# Shaping a minibinder against a MarR family regulator

The binder covers a largely helical surface with a short stretch of loop, where threonines and glutamines lie among acidic and basic side chains. This surface belongs to a DNA-binding MarR family transcriptional regulator from Hyphomicrobiales.

Target sequence: MSAVSAPEPAYRLDEQVGFVLRQVQQRHTGIFAAAFGDDMTPTQWSALVRLAEAGECSQNHLGRLIATDVATIKGIADRLIRRGLVETRADPADRRRLLLRLTEAGHDAYRTRAATALDVSSETLAPLSKTEQATLLRLLDRLR

Starting minibinder, 64 residues: VRQEIIDALKARRDELYREINRIENEYESGADGGSMTEDDFLAIEREFDKAFDVIERLIRILEA

The predicted pose of the binder on its target:
Amino acid sequence: MSAVSAPEPAYRLDEQVGFVLRQVQQRHTGIFAAAFGDDMTPTQWSALVRLAEAGECSQNHLGRLIATDVATIKGIADRLIRRGLVETRADPADRRRLLLRLTEAGHDAYRTRAATALDVSSETLAPLSKTEQATLLRLLDRLR
Amino acid sequence: VRQEIIDALKARRDELYREINRIENEYESGADGGSMTEDDFLAIEREFDKAFDVIERLIRILEA
């Protein structure tokens, strides 16, 4: 019986992209929470931004725009509606469907917090040079 | 007195918003080590929705 000549593959957790991405996401979420407090989550903020950009869209479409599933987007939308930041109306093209859009308060929330959101992004990326930041975002875009 | 009750209910609603947002951040970031499943989070959300419904109904009654 000959010995196996190939060793088992070396697995290092710190070299695994899933683990590294989770740690980076935890860093970003911590920075976001420090800046926004418990008044808004990153996902809620993404929803406000996408609605500000789009004007209005369906709940399921919003979920796709912010990369969250149908069950999660329902909870986010309901909470934003309860806060008076988002409102609904019937979709004129498909009356079985409701469209979401920002209220005046929702637009104000977006405008007054946009600078803070930019600061969060800058702080998250601060360990990197400007060139490295652009490269990172470009490489991450190729992975999604 | 009635306005004081309304103000207390609104303050409690705000506390609940902060609490569910904290839980959502923990779930989405994986800060709990991934121990909370999607079903666990949705169940927590449903409990918060029940509390919001009660509080909002009470506020509507008192403001009428």
């Amino acid at each position: 019986m000959s010995a196996v000549s190939a060793p088992e593959p070396a697995y290092r957790l710190d070299e695994q992209v899933g683990f590294v991405l989770r740690q980076v996401q935890q860093r970003h979420t911590g920075i976001f929470a420090a800046a926004f407090g418990d008044d808004m989550t990153p996902t809620q903020w993404s929803a406000l931004v996408r609605l500000a950009e789009a004007g209005e869209c369906s709940q399921n479409h919003l979920g796709r725009l912010i990369a969250t599933d149908v069950a999660t987007i329902k909870g986010i939308a309901d909470r934003l509606i309860r806060r008076g930041l988002v409102e609904t109306r019937a979709d004129p093209a498909d009356r079985r469907r409701l469209l979401l859009r920002l209220t005046e308060a929702g637009h104000d929330a977006y405008r007054t917090r946009a600078a803070t959101a930019l600061d969060v992004s800058s702080e998250t990326l601060a360990p990197l040079s400007k060139t490295e930041q652009a490269t990172l975002l470009r490489l991450l875009d190729r992975l999604r | 007195v009635r306005q004081e009750i309304i103000d207390a209910l609104k303050a409690r609603r705000d506390e609940l918003y902060r609490e569910i947002n904290r839980i959502e951040n923990e779930y989405e970031s994986g800060a709990d080590g991934g121990s909370m499943t999607e079903d666990d989070f949705l169940a927590i959300e449903r409990e918060f929705d029940k509390a919001f419904d009660v509080i909002e109904r009470l506020i509507r009654i008192l403001e009428a």

All structures and changes in binding here are computed, and none has been checked by experiment. Substitutions are always in the binder, and each step is compared with the current lead, the best design so far.

## Step 1: R13->H and A31->L

R13 sits in helix 1 and A31 in the loop. Their contacts are unknown, since the starting design cannot be placed reliably on the target. The predicted effect is positive, and the variant becomes the current lead. H13 only grazes target R82 and L31 finds no stable partner, so contacts do not explain the gain.

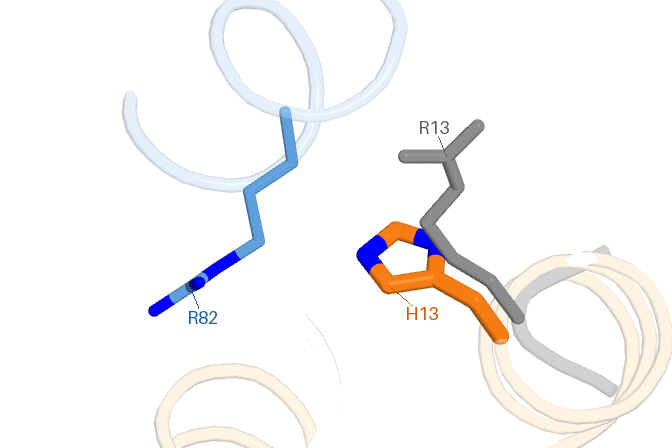
R13->H near target R82, with the old side chain gray, the new one orange and target residues blue. These views use one predicted model apiece and draw its polar contacts as dashes; some don't hold up in repeat predictions, and the text doesn't count them.

## Step 2: N25->V and E28->F

In helix 1, N25 rests against target T41 and E28 hydrogen-bonds to target T43. Computed binding goes up, and both substitutions are kept.

V25 still meets T41, while F28 lies across target T43, T68 and T72. Threonine methyl groups may welcome these nonpolar side chains. The interface also shifts: binder E24 gains a hydrogen bond to target Q44, while binder N21 loses one to target R79.

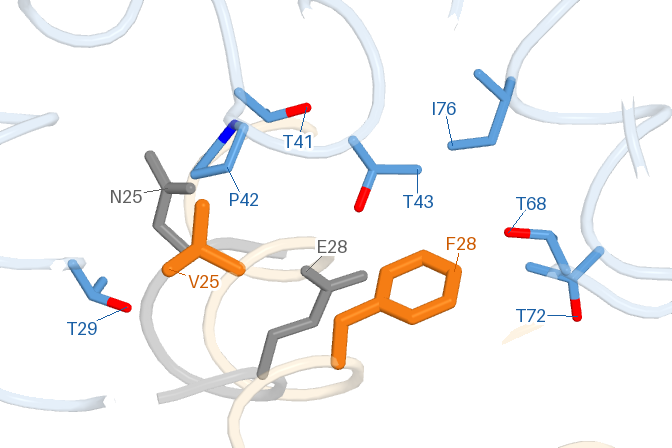
E28->F and N25->V beside target T41, T43, T68 and T72.

## Step 3: E24->A and D49->G

E24, in helix 1, hydrogen-bonds to target T41 and Q44, touches I76 and forms a salt bridge with R79. D49, in helix 2, pairs with target R82. Predicted affinity is far lower, so the lead stands.

No reliable placement remains. Alanine cannot supply the glutamate's polar bonds, and glycine may loosen helix 2; either could be responsible.

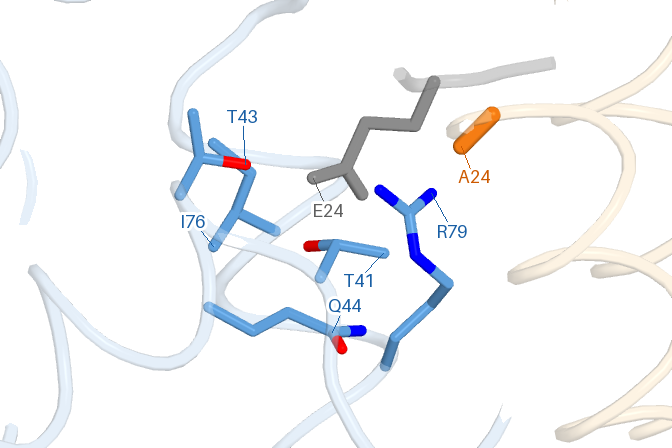
E24->A with target T41, Q44, I76 and R79.

## Step 4: E24->N and F28->N

These substitutions replace the glutamate linking target T41, Q44 and R79 and the ring covering the target's threonines. The variant is much less likely to bind, by the model, and is dropped.

Its position on the target is uncertain. Asparagine probably lacks both the reach and charge of E24 and the nonpolar surface of F28.

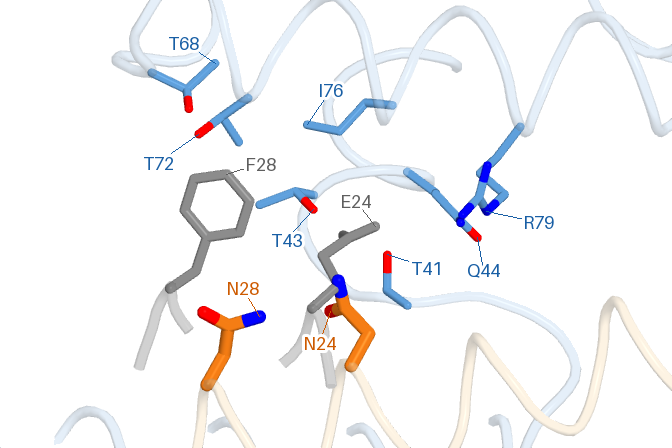
E24->N and F28->N among target T41, T43, Q44, T68, T72 and R79.

## Step 5: F52->A

F52, in helix 2, leans on target R82. The modelled interaction gets weaker, and F52 stays.

A52 still touches R82 but presumably covers less of it. Salt bridges from binder D14 to target R83 and binder R18 to target D39 also disappear, suggesting a wider shift.

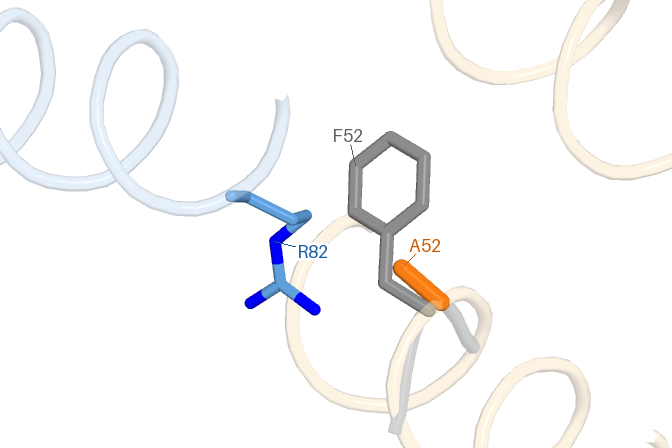
F52->A beside target R82.

## Step 6: R22->A and E24->D

R22, in helix 1, forms a salt bridge with target D38, and E24 forms one with target R79. Computed binding goes down sharply, leaving the lead unchanged.

The model finds no dependable binding mode. Aspartate keeps the charge but may be too short, though losing R22 could matter as much.

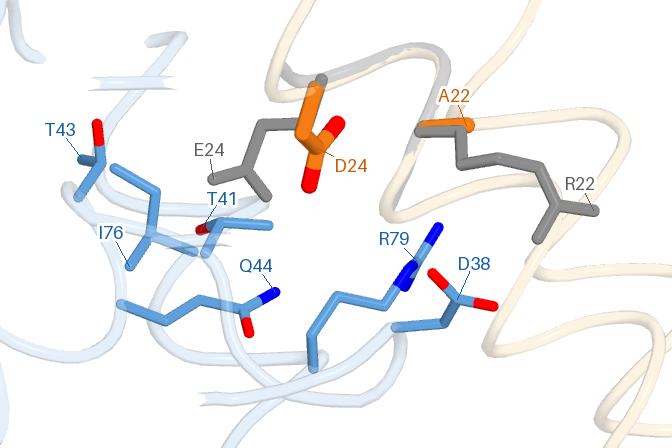
E24->D and R22->A with target D38, T41, Q44 and R79.

## Step 7: F28->M and S35->G

F28 covers target T43, T68 and T72, while S35, in the loop, has no lasting partner. Predicted affinity is about the same, and neither substitution is adopted.

M28 rests on T72, G35 stays free, and binder E24 loses its bond to target Q44. An aromatic ring seems dispensable at position 28.

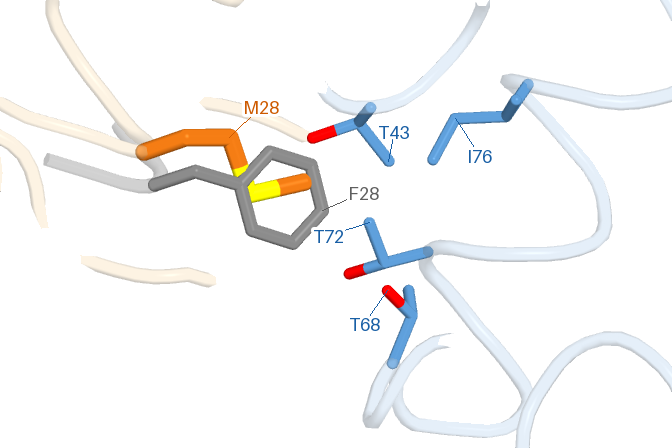
F28->M near target T43, T68, T72 and I76.

## Step 8: E56->W

E56, in helix 2, makes a salt bridge with target R82. The predicted effect is strongly negative, so the glutamate remains.

W56 hardly reaches R82, and binder F28 slips off target T68. Losing the charge pair is the likely cost, perhaps compounded by tryptophan's bulk.

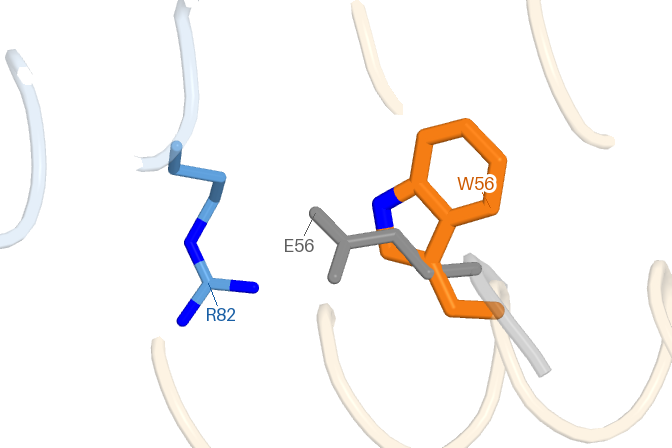
E56->W beside target R82.

## Step 9: E38->L and E56->D

E38, in helix 2, hydrogen-bonds to target T72 but lies near the like-charged target D69. E56 pairs with target R82. Computed binding hardly moves, and the lead is retained.

L38 settles against target A71, and D56 preserves the salt bridge. Either acid appears to serve at position 56, although the paired substitutions could mask each other.

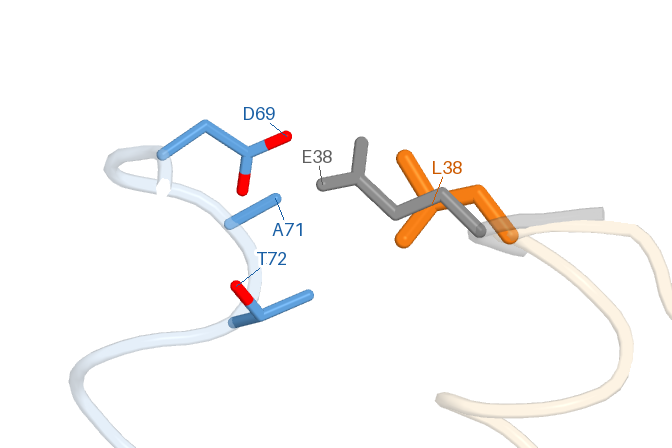
E38->L near target D69, A71 and T72.

## Step 10: E24->D and E45->L

Both E24 and E45, the latter in helix 2, form salt bridges with target R79. The modelled interaction gets much weaker, and the pair is discarded.

The binder no longer docks convincingly. Shortening one acid and removing the other plausibly leaves R79 without a well-placed countercharge.

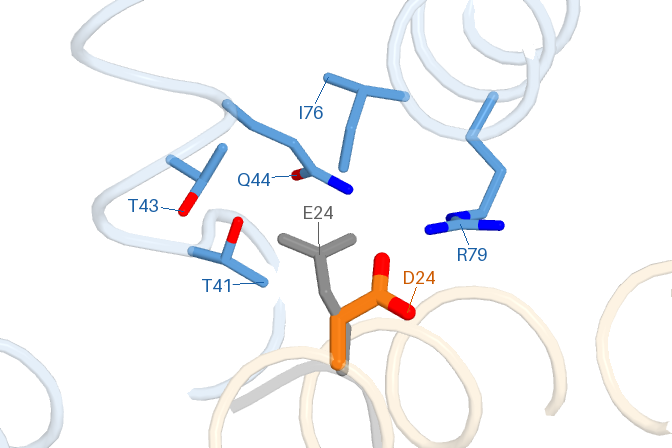
E24->D, laid onto the earlier design's pose, with target T41, Q44, I76 and R79.

## Step 11: R22->D and L42->F

R22 pairs with target D38, and L42, in helix 2, sits against target A71. By the model, this variant is far less likely to bind, and it is set aside.

No trustworthy complex emerges. D22 might repel D38, or F42 might crowd A71; this step cannot separate them.

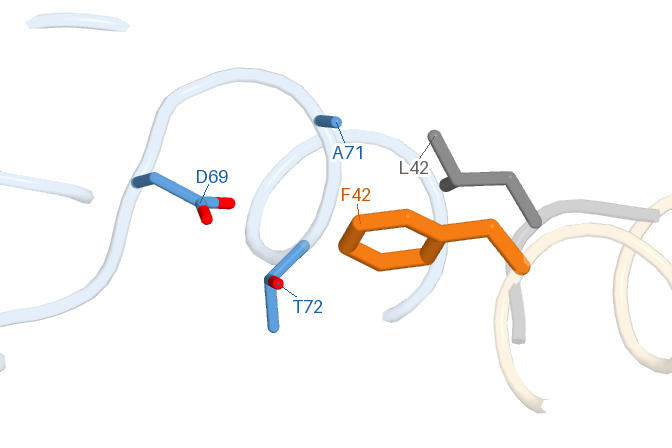
L42->F near target D69, A71 and T72.

## Step 12: L31->I and E38->K

L31 now lies against target Q26, and E38 bonds to target T72 beside D69. The predicted effect is neutral, so the lead holds.

K38 forms a salt bridge with D69, but I31 only brushes Q26 and binder R18 loses its bridge to target D39. Gains and losses may cancel.

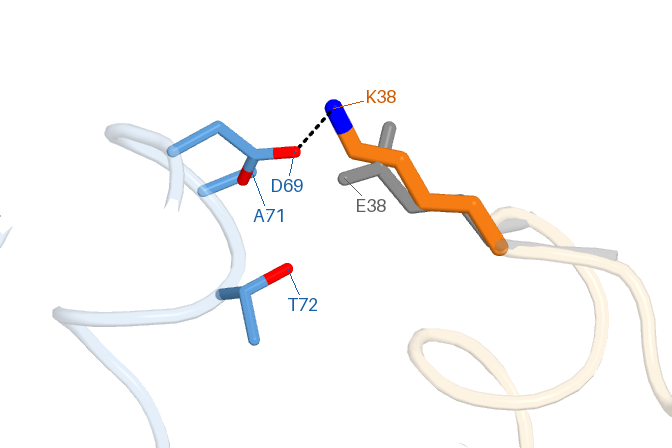
E38->K with target D69, A71 and T72.

## Step 13: E56->I

This substitution replaces the acid paired with target R82. Predicted affinity is lower, and E56 is kept.

I56 makes only slight contact with R82. With tryptophan also unfavorable and aspartate apparently tolerated, negative charge looks like the useful property here.

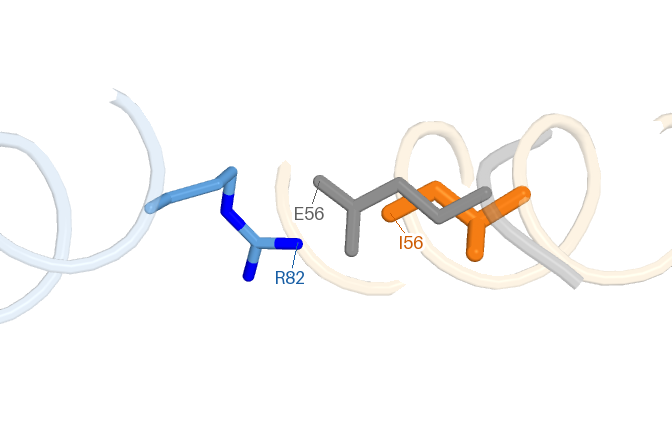
E56->I beside target R82.

## Step 14: F28->M and D49->A

F28 spans target T43, T68 and T72, and D49 bridges to target R82. The modelled interaction gets stronger, making this the current lead.

M28 lightly touches those threonines plus target Q25 and I76, A49 skims R82, and binder N21 regains its hydrogen bond to target R79. Because F28->M appeared in the neutral step 7, D49->A may be the helpful part, perhaps by favoring the helix, but neither is tested alone.

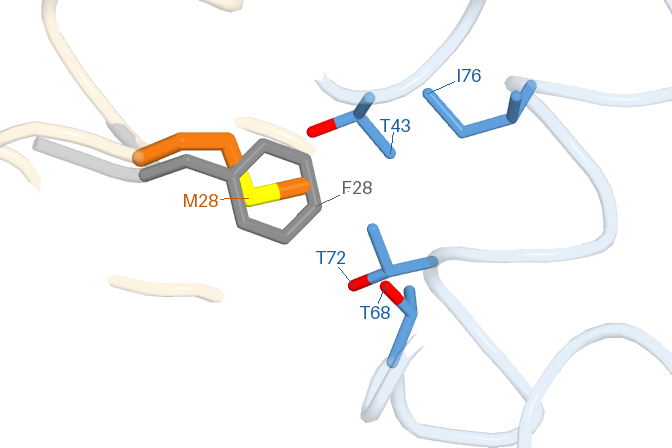
F28->M among target T43, T68, T72 and I76.

## Step 15: V25->Q and A49->D

V25 contacts target T41, and A49 just reaches target R82. Computed binding goes down steeply, and both substitutions are rejected.

Q25 hydrogen-bonds to the backbone of target G37 and touches T41 and P42. D49 recovers its bridge to R82 but approaches target D78, and binder N21 loses its bond to target R79. Charge repulsion or displacement by the longer glutamine may outweigh the new bonds.

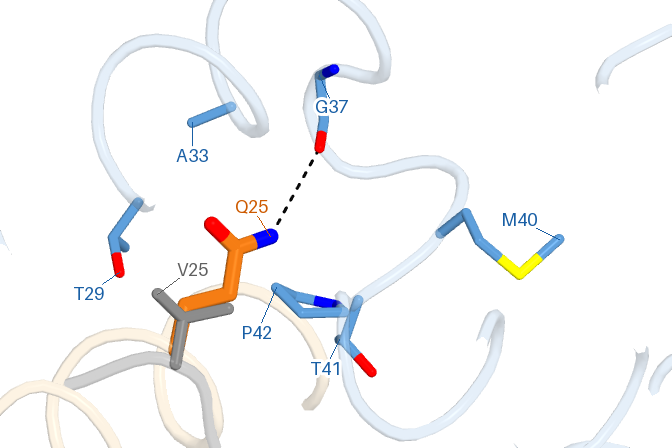
V25->Q near target G37, T41 and P42.

## Step 16: F52->L

F52 rests on target R82. Predicted affinity is higher, and the variant takes over as the current lead.

L52 keeps that contact. Binder Y17 gains a hydrogen bond to the backbone of target R79, and the backbone of binder A49 gains one to R82. Leucine may let the helices seat better than phenylalanine does while supplying the bulk that alanine lacks.

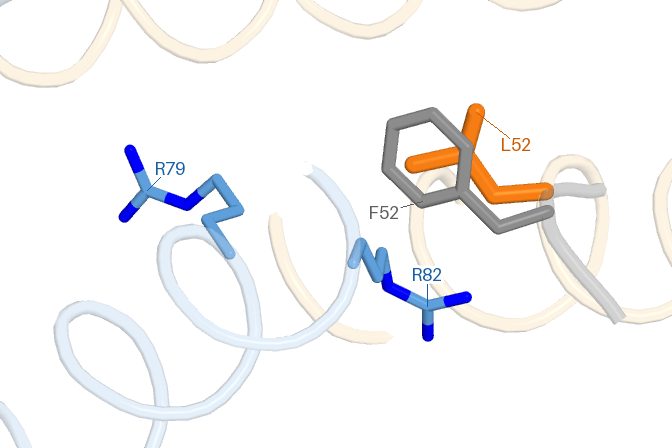
F52->L with target R79 and R82.

## Step 17: E38->K

E38 still bonds to target T72 near the acidic D69. The modelled interaction is essentially unchanged, so E38 stays.

K38 again pairs with D69, this time as a lone substitution. The salt bridge may merely compensate for the lost hydrogen bond.

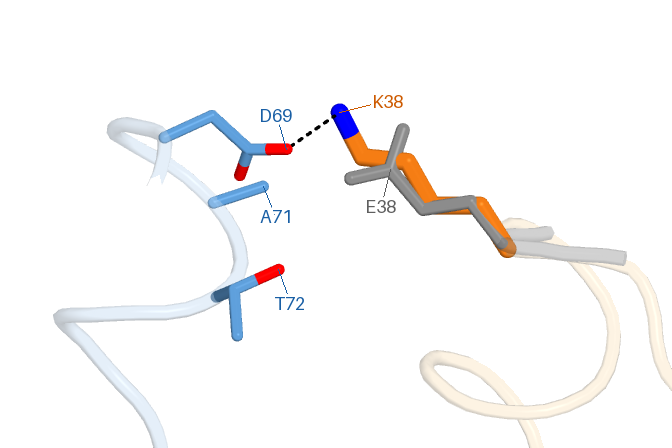
E38->K beside target D69, A71 and T72.

## What this target wants

The best design comes from step 16 and carries R13->H, N25->V, E28->M, A31->L, D49->A and F52->L. Its interface is modelled with confidence, and it is predicted to bind far better than the start.

Final sequence: VRQEIIDALKARHDELYREINRIEVEYMSGLDGGSMTEDDFLAIEREFAKALDVIERLIRILEA

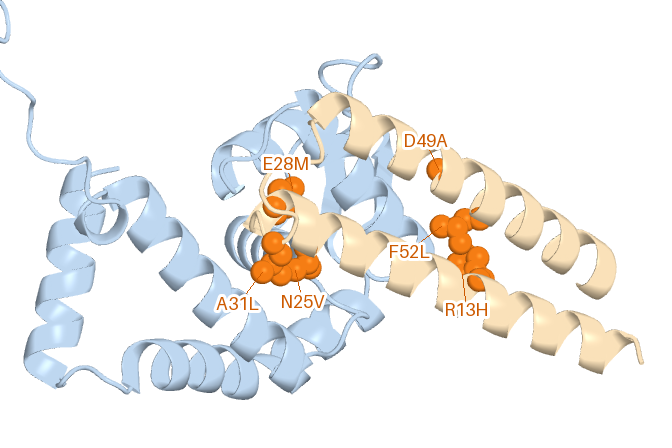
The final complex, with the target pale blue, the binder pale orange and side chains that differ from the start as orange spheres.

The predictions favor acids facing the target's arginines: binder E24 and E45 at R79, D53 and E56 at R82, and D14 at R83. Binder R18 and R22 answer the target's acidic loop at D38 and D39, while binder Y17 and N21 hydrogen-bond to target Q44 and R79. Every variant altering E24 or R22 fares much worse in the model, though each carries a second substitution.

Nonpolar side chains are favored alongside these pairs: valine at binder position 25 against target T41, methionine or phenylalanine at 28 near the threonines, and leucine at 52 against R82. Position 38 tolerates varied chemistry, and alanine suffices at 49, so an added salt bridge need not raise predicted affinity.

The predictions argue against shortening or neutralizing E24, removing the positive charge at 22, putting a hydrophobic residue at 56, and trimming position 52 to alanine.